# Side-chain recognition between a minibinder and a DUF4873 protein

The target was a DUF4873 domain-containing protein from Aldersonia.

Target sequence: MTARTDPANPGTPAPGYAGPAAVVIDGAEYPVTVELRGTVQPIDGIFRWYGRVAPCPELDAAIGGGNRPGRLRTPAGEADATIGDRDFWDRYRVTGRGRPPFETPFDRARSDPVPRATG

Starting binder sequence: SDFKKMSDKEILEFFVELEYTGTERDLMDNVRELAGVSRKVLRMILANYERRGKYPKTIKLIKRILAQ

Co-folded model of the target and the binder:
């Protein structure tokens, strides 16, 4: 599965966000830079999003070498996340499911009520 | 992938992205290809997966490759 295009809207870029954000763990806020992506899983219809948090030494103590529940906030929103799994370049993996902390085509394309979608 | 033409950084980025786009079978297939190219990068991948406690079949495969 590629994340470059949205299968439901092939001419539309895949949902994502790159830029400033904040990680929240145990009520403490850490300004970070992120690169996020996501897609709707065909089998369960749940939007799943993921990405990387640029190196942030202050997070090392907060995360403690494993994975931590927290929140990820961007200018467009905030969502529950799992943060951890530090990679080869000290970037943290961040994942979540459901409504992401960034705008998606569904948000921008929030449509008028459709006449009965199907019988 | 043609790992022989890739830097260590490029190979590691490929494996990072593969965790999002593929399955553990995909990881194992690419580990087998990497085995003939760079034992150094395999050790880096192994250390990372062991620290996270993820991909037990892949960890076992890498250990077997590195043993011989």
């Amino acid at each position: 599965m590629t994340a470059r295009t949205d299968p439901a809207n092939p001419g539309t870029p895949a949902p994502g966000y790159a830029g400033p954000a904040a990680v929240v763990i145990d009520g403490a806020e850490y300004p970070v830079t992120v690169e996020l992506r996501g897609t709707v899983q065909p089998i369960d219809g749940i939007f799943r999003w993921y990405g990387r948090v640029a190196p942030c030494p202050e997070l090392d103590a907060a995360i403690g070498g494993g994975n931590r529940p927290g929140r990820l906030r961007t200018p467009a929103g905030e969502a529950d996340a799992t943060i951890g799994d530090r990679d080869f370049w000290d970037r943290y993996r961040v994942t979540g499911r459901g409504r992401p902390p960034f705008e998606t085509p569904f948000d921008r394309a929030r449509s008028d009520p459709v006449p009965r979608a199907t019988g | 992938s043609d790992f022989k033409k890739m830097s260590d950084k490029e190979i590691l980025e490929f494996f990072v992205e593969l965790e999002y786009t593929g399955t553990e079978r995909d990881l194992m297939d690419n580990v087998r290809e990497l085995a003939g190219v760079s034992r150094k990068v395999l050790r880096m991948i192994l250390a990372n997966y062991e620290r996270r406690g993820k991909y037990p079949k892949t960890i076992k495969l890498i250990k077997r490759i590195l043993a011989q």

All structures and effects on binding described here were computed from predicted interfaces, and none was measured.

## 1. E13D and K54E

Binder E13, in helix 1, formed salt bridges with target R52 and R91 and rested against W89. Binder K54, in a loop, paired with target D85 and lay near the like-charged R93. With both substituted, predicted binding was reduced, and the parent sequence was kept.

The variant could not be placed reliably on the target. Aspartate may have been too short to reach the arginines, or the reversed charge at 54 may have repelled D85.

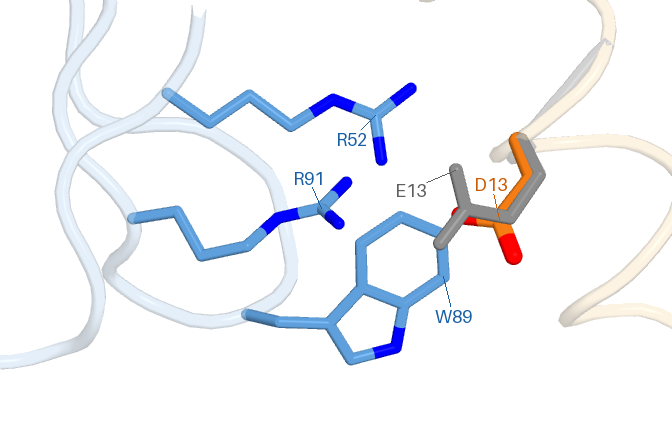
Binder E13D near target R52, W89 and R91, overlaid on the parent's pose, with the old side chain gray, the new one orange and target residues blue. In every panel, a dashed line is a polar contact in that particular model; some don't hold up in repeat predictions, and the text doesn't count them.

## 2. K9L and E17Q

In binder helix 1, K9 lay against target W89, while E17 bridged to target R37 and R52. Computed binding went down with this pair, which was discarded.

No dependable binding geometry emerged. Glutamine resembles glutamate in shape but lacks its charge, so lost salt bridges are a plausible cause, although K9L may have contributed.

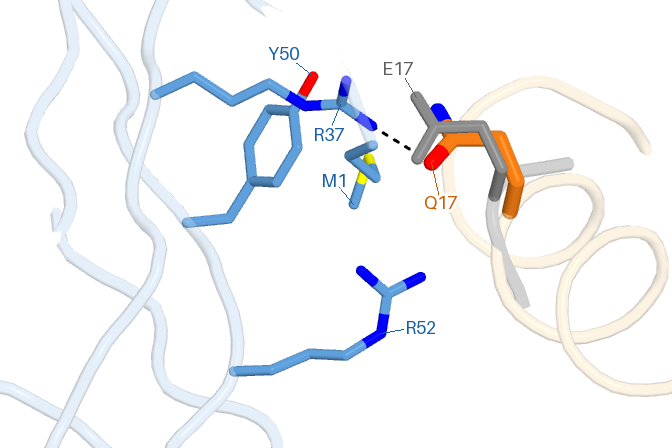
Binder E17Q with target M1, R37, Y50 and R52.

## 3. V16E and R52I

Binder V16 in helix 1 touched target F88. The binder's R52, in helix 3, lay along target D85 and formed a salt bridge with it, close to target R93. These substitutions were expected to reduce affinity and were not retained.

The variant's position was uncertain. It put a charge at a nonpolar contact and removed an ion pair, and either could have been costly.

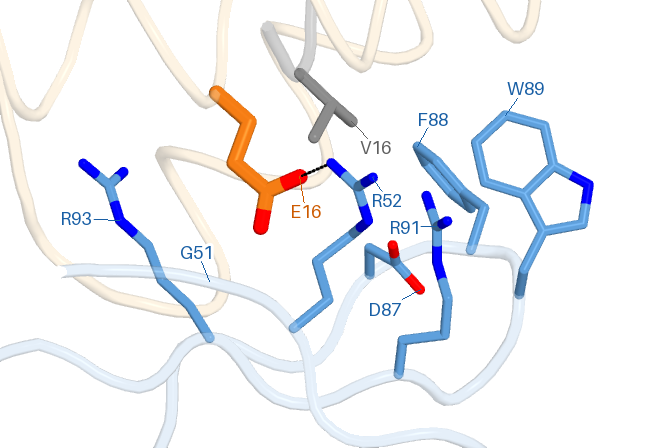
Binder V16E among target residues including R52, D87, F88 and W89.

## 4. V16Y and E19Y

Tyrosines replaced binder V16, the neighbor of target F88, and binder E19, the helix 1 partner of target R93. The modelled interface deteriorated, so the parent sequence stood.

No trustworthy pose was found. A ring may have been too bulky for the valine's site, and tyrosine at 19 could not form the salt bridge.

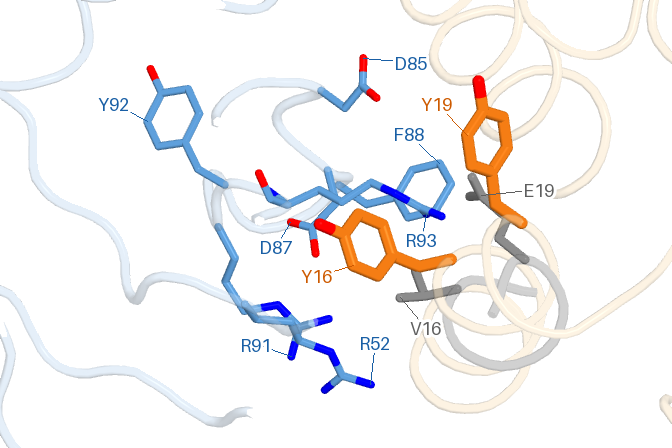
Binder V16Y and E19Y, overlaid on the parent's pose, near target residues including D87, F88 and R93.

## 5. Y20F

Binder Y20, in helix 1, sat against target Y50 and R93 and hydrogen-bonded to the backbone of G51. Removing its hydroxyl was predicted to boost binding, and Y20F entered the parent sequence.

The phenyl ring contacted target Y50, G51, R93 and T95, while binder E17 gained both packing and a hydrogen bond with Y50. The ring probably settled more closely onto the target's strands once it had no hydroxyl to accommodate. A hydrogen bond need not be a net benefit, since polar groups must give up water to form it.

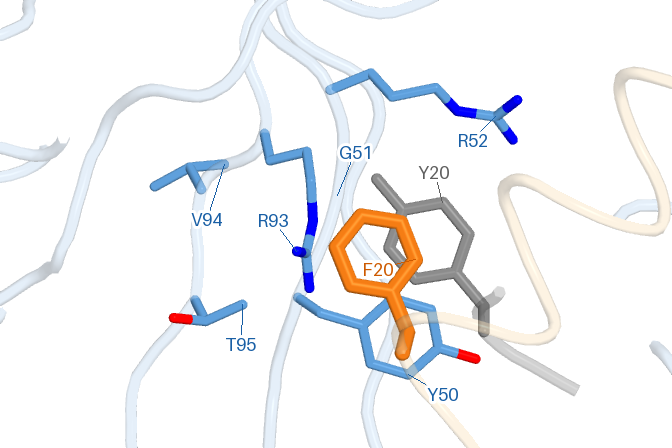
Binder Y20F with target Y50, G51, R52, R93, V94 and T95.

## 6. L12R and E13I

Binder L12, in helix 1, nestled against target F88 and W89, and the adjacent E13 engaged target R52, R91 and W89. Predicted binding fell sharply with the two substitutions, and both were dropped.

The complex was poorly defined. A charge now replaced the leucine at the aromatic patch, and a hydrocarbon replaced the arginines' acidic partner, so either mismatch could have been responsible.

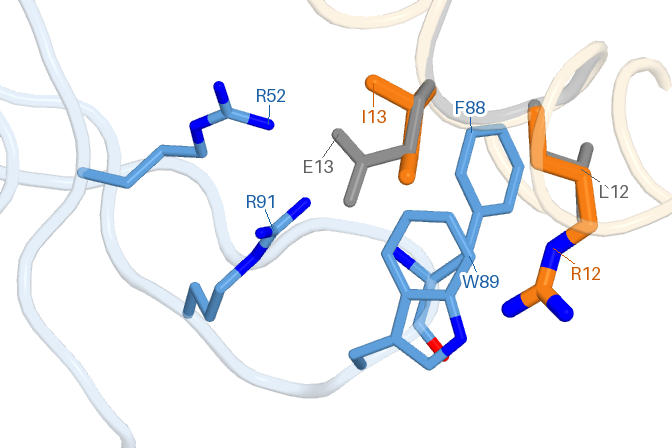
Binder L12R and E13I, overlaid on the parent's pose, with target R52, F88, W89 and R91.

## 7. E13R

This variant reversed only the charge of binder E13, the partner of target R52 and R91. It was expected to reduce affinity greatly and was set aside.

No reliable placement was obtained. The loss could be assigned to position 13, most likely because attraction to the target's arginines had become repulsion.

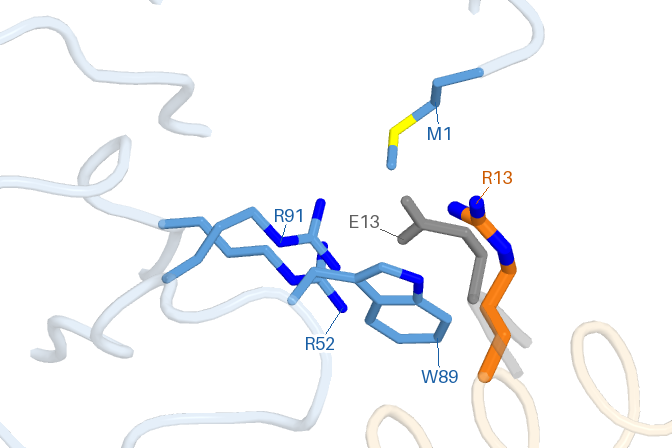
Binder E13R with target M1, R52, W89 and R91.

## 8. V16K

Lysine alone was introduced at binder V16, which contacted target F88. Computed binding went down steeply, and the parent sequence kept its valine.

The pose was again unresolved. Together with the earlier glutamate and tyrosine variants, this suggested a site suited to a compact nonpolar side chain.

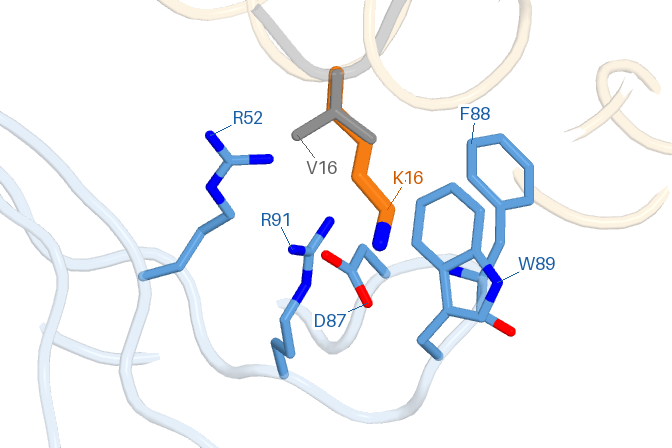
Binder V16K, overlaid on the parent's pose, with target R52, D87, F88, W89 and R91.

## 9. F20S and M44F

Binder F20 covered target Y50, G51, R93 and T95, whereas M44 in binder helix 3 only grazed target F88. The pair was predicted to diminish binding and was not adopted.

Serine retained contact with Y50 alone, and F44 still just brushed F88. The surface lost at position 20 was the likelier cause, with no evident compensation from the new ring.

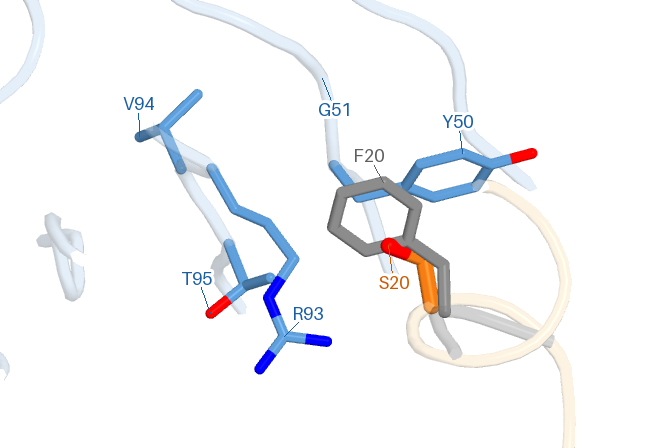
Binder F20S with target Y50, G51, R93, V94 and T95.

## 10. Y55D

Binder Y55 lay in a loop and had no persistent contact with the target. With aspartate there, the modelled interface deteriorated severely, and the parent sequence was unchanged.

The variant had no well-defined pose, and interface contacts did not explain the loss. The tyrosine may have supported the binder's own fold.

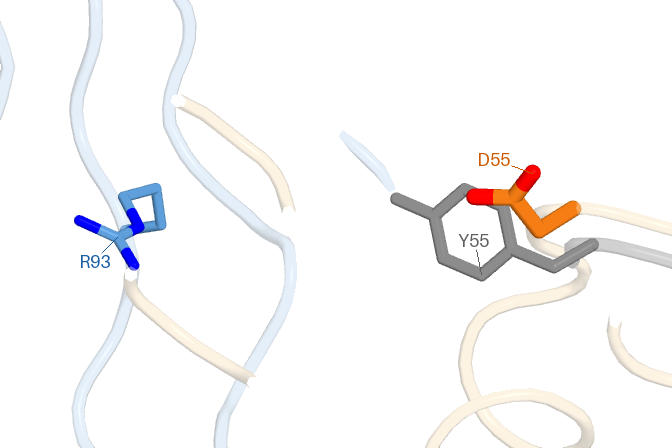
Binder Y55D with target R93.

## 11. F20Q and T21N

Amides replaced binder F20, which lay across the target's strands, and binder T21, which lightly touched target Y50. Predicted binding was strongly reduced, and neither was kept.

The binder could not be positioned with confidence. As with serine, loss of the ring at 20 was a likely factor, but its effect could not be separated from that of T21N.

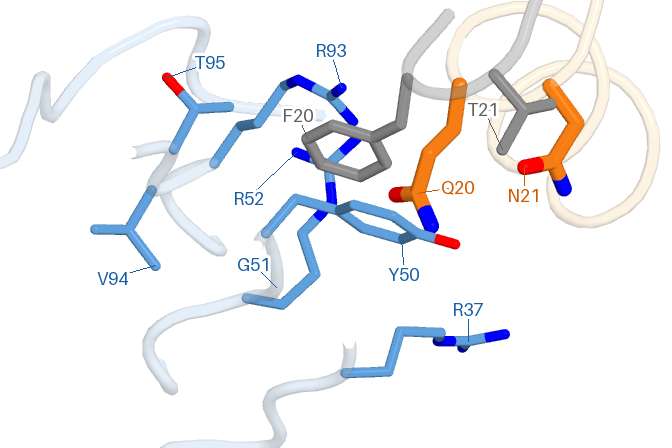
Binder F20Q and T21N near target residues including Y50, G51, R93 and T95.

## 12. R51P and K54M

Binder R51, in helix 3, made only a glancing contact with target D87 in this parent sequence, while K54 paired with target D85. Computed binding went down, and the variant was abandoned.

Neither new residue held a lasting contact with the target. The missing salt bridge may have mattered, as may proline's tendency to disrupt helices.

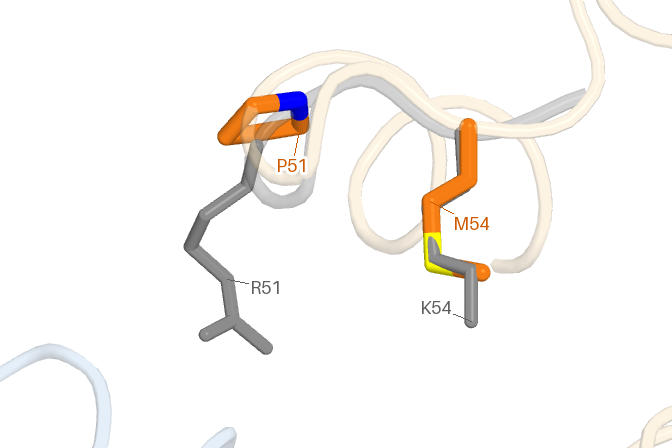
Binder R51P and K54M, with the parent binder overlaid on the variant's pose and no target residue near enough to draw.

## 13. Y55Q

Binder Y55, still without a regular partner on the target, was changed to glutamine. This was predicted to diminish binding greatly, so tyrosine stayed.

No credible pose resulted. Because a neutral replacement fared poorly as well as an acidic one, loss of the tyrosine seemed more important than added charge, though the contacts gave no reason why.

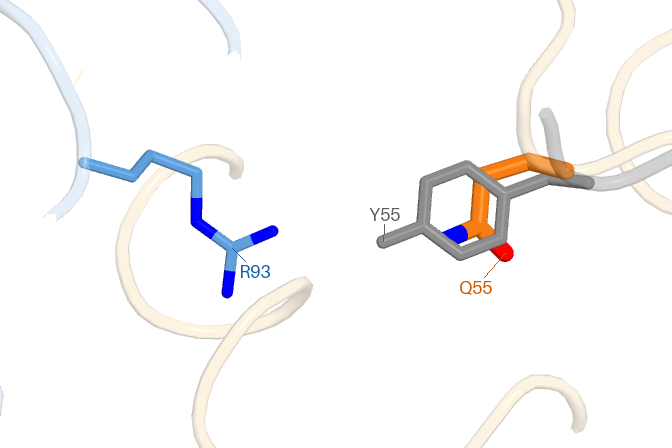
Binder Y55Q, overlaid on the parent's pose, with target R93.

## 14. L12F and R52Y

Aromatic residues replaced binder L12, beside target F88 and W89, and binder R52, paired with target D85. The variant was expected to reduce affinity substantially and went no further.

Its orientation on the target was uncertain. Phenylalanine may have crowded the aromatic patch, and tyrosine, like isoleucine before it, offered D85 no positive charge.

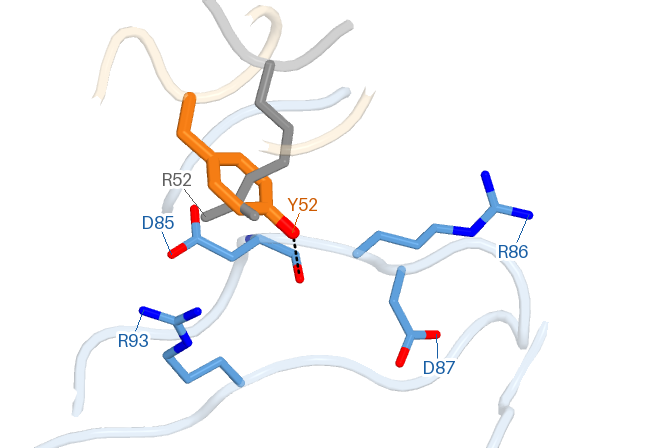
Binder R52Y with target D85, R86, D87 and R93.

## 15. E13D and T21D

Aspartates replaced binder E13, which reached target R52, R91 and W89, and binder T21, at the edge of target Y50. Predicted binding dropped markedly, leaving the parent sequence in place.

The complex was not reliably modelled. Both variants containing E13D had lost ground, suggesting that length mattered along with charge, although each carried a second substitution.

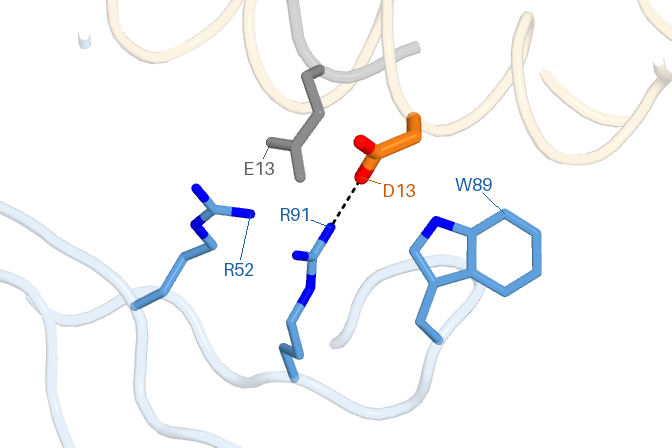
Binder E13D with target R52, W89 and R91.

## 16. T21I and I62L

Binder T21 had only marginal contact with target Y50, and I62 in binder helix 4 had no sustained target contact. Together, the substitutions were expected to enhance affinity, and both joined the parent sequence.

I21 now rested against Y50, while L62 remained outside the interface. Isoleucine keeps threonine's branching but offers more nonpolar surface to an aromatic ring. That probably helped, although an indirect effect of I62L could not be excluded.

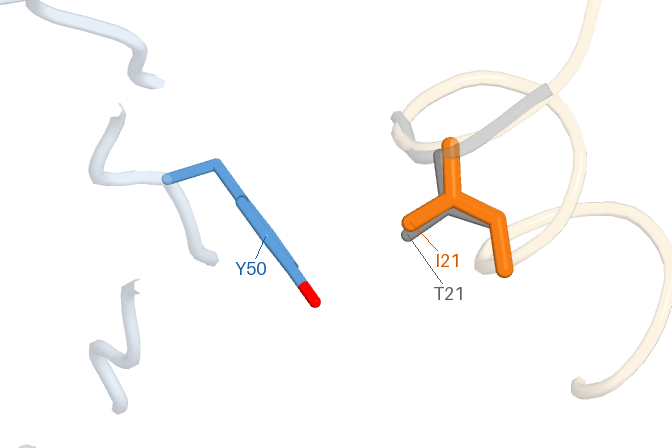
Binder T21I with target Y50.

## 17. K4R and E19D

Binder K4, in a loop, had no regular target contact, and binder E19 formed a salt bridge with target R93. Predicted binding was improved, and both substitutions were carried forward.

D19 preserved the salt bridge and also lay against R93, while the binder's new R4 gained no steady contact. The shorter acid may have made a snugger pair, but it was not tested alone.

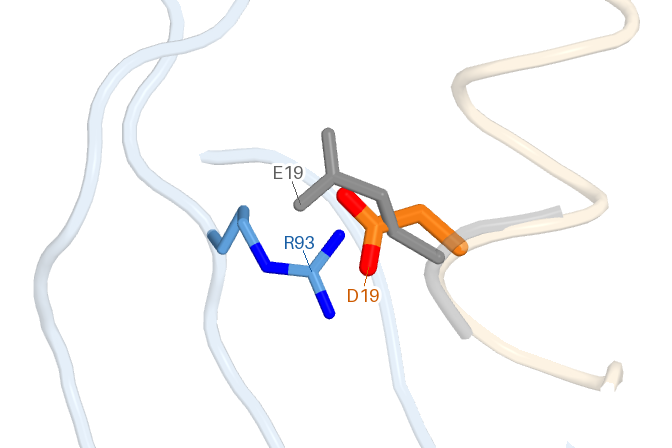
Binder E19D with target R93.

## The final design and the target's preferences

The best design combined K4R, E19D, Y20F, T21I and I62L. Its interface was confidently modelled, and its predicted binding was far better than that of the starting sequence.

Final binder sequence: SDFRKMSDKEILEFFVELDFIGTERDLMDNVRELAGVSRKVLRMILANYERRGKYPKTIKLLKRILAQ

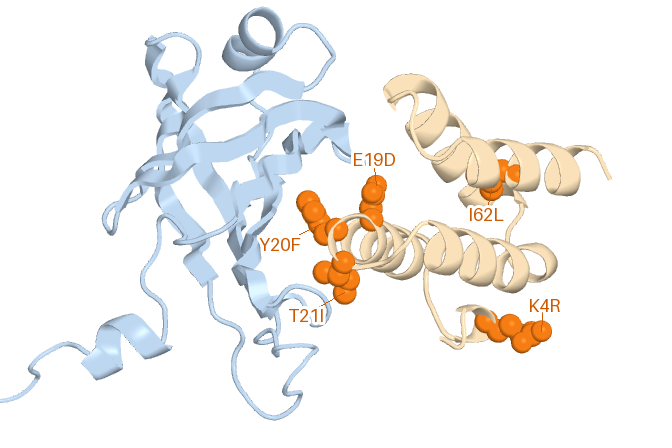
The whole final complex, with the target pale blue, the binder pale orange and side chains that differ from the start shown as orange spheres.

The predictions favored a first helix that combined acidic and nonpolar side chains. Binder E13 met target R52 and R91, E17 met target R37 and R52, and D19 met target R93. Glutamate appeared preferable at 13, whereas the shorter aspartate suited 19. Around target Y50, the favored binder residues were phenylalanine at 20 and, less certainly, isoleucine at 21.

The target's F88 and W89 loop was best matched by aliphatic residues at binder positions 12 and 16, supported by K9 against W89 and I45 against F88. From helix 3, binder N48 hydrogen-bonded to the backbone of target R86, and binder R52 supplied a positive partner for target D85.

The predictions argued against a positive charge at binder position 13, charged or bulky residues at 12 and 16, polar replacements for the ring at 20, and loss of the charges at 17 and 52, though much of this evidence came from paired substitutions. They also favored keeping binder Y55, despite its lack of a steady contact with the target.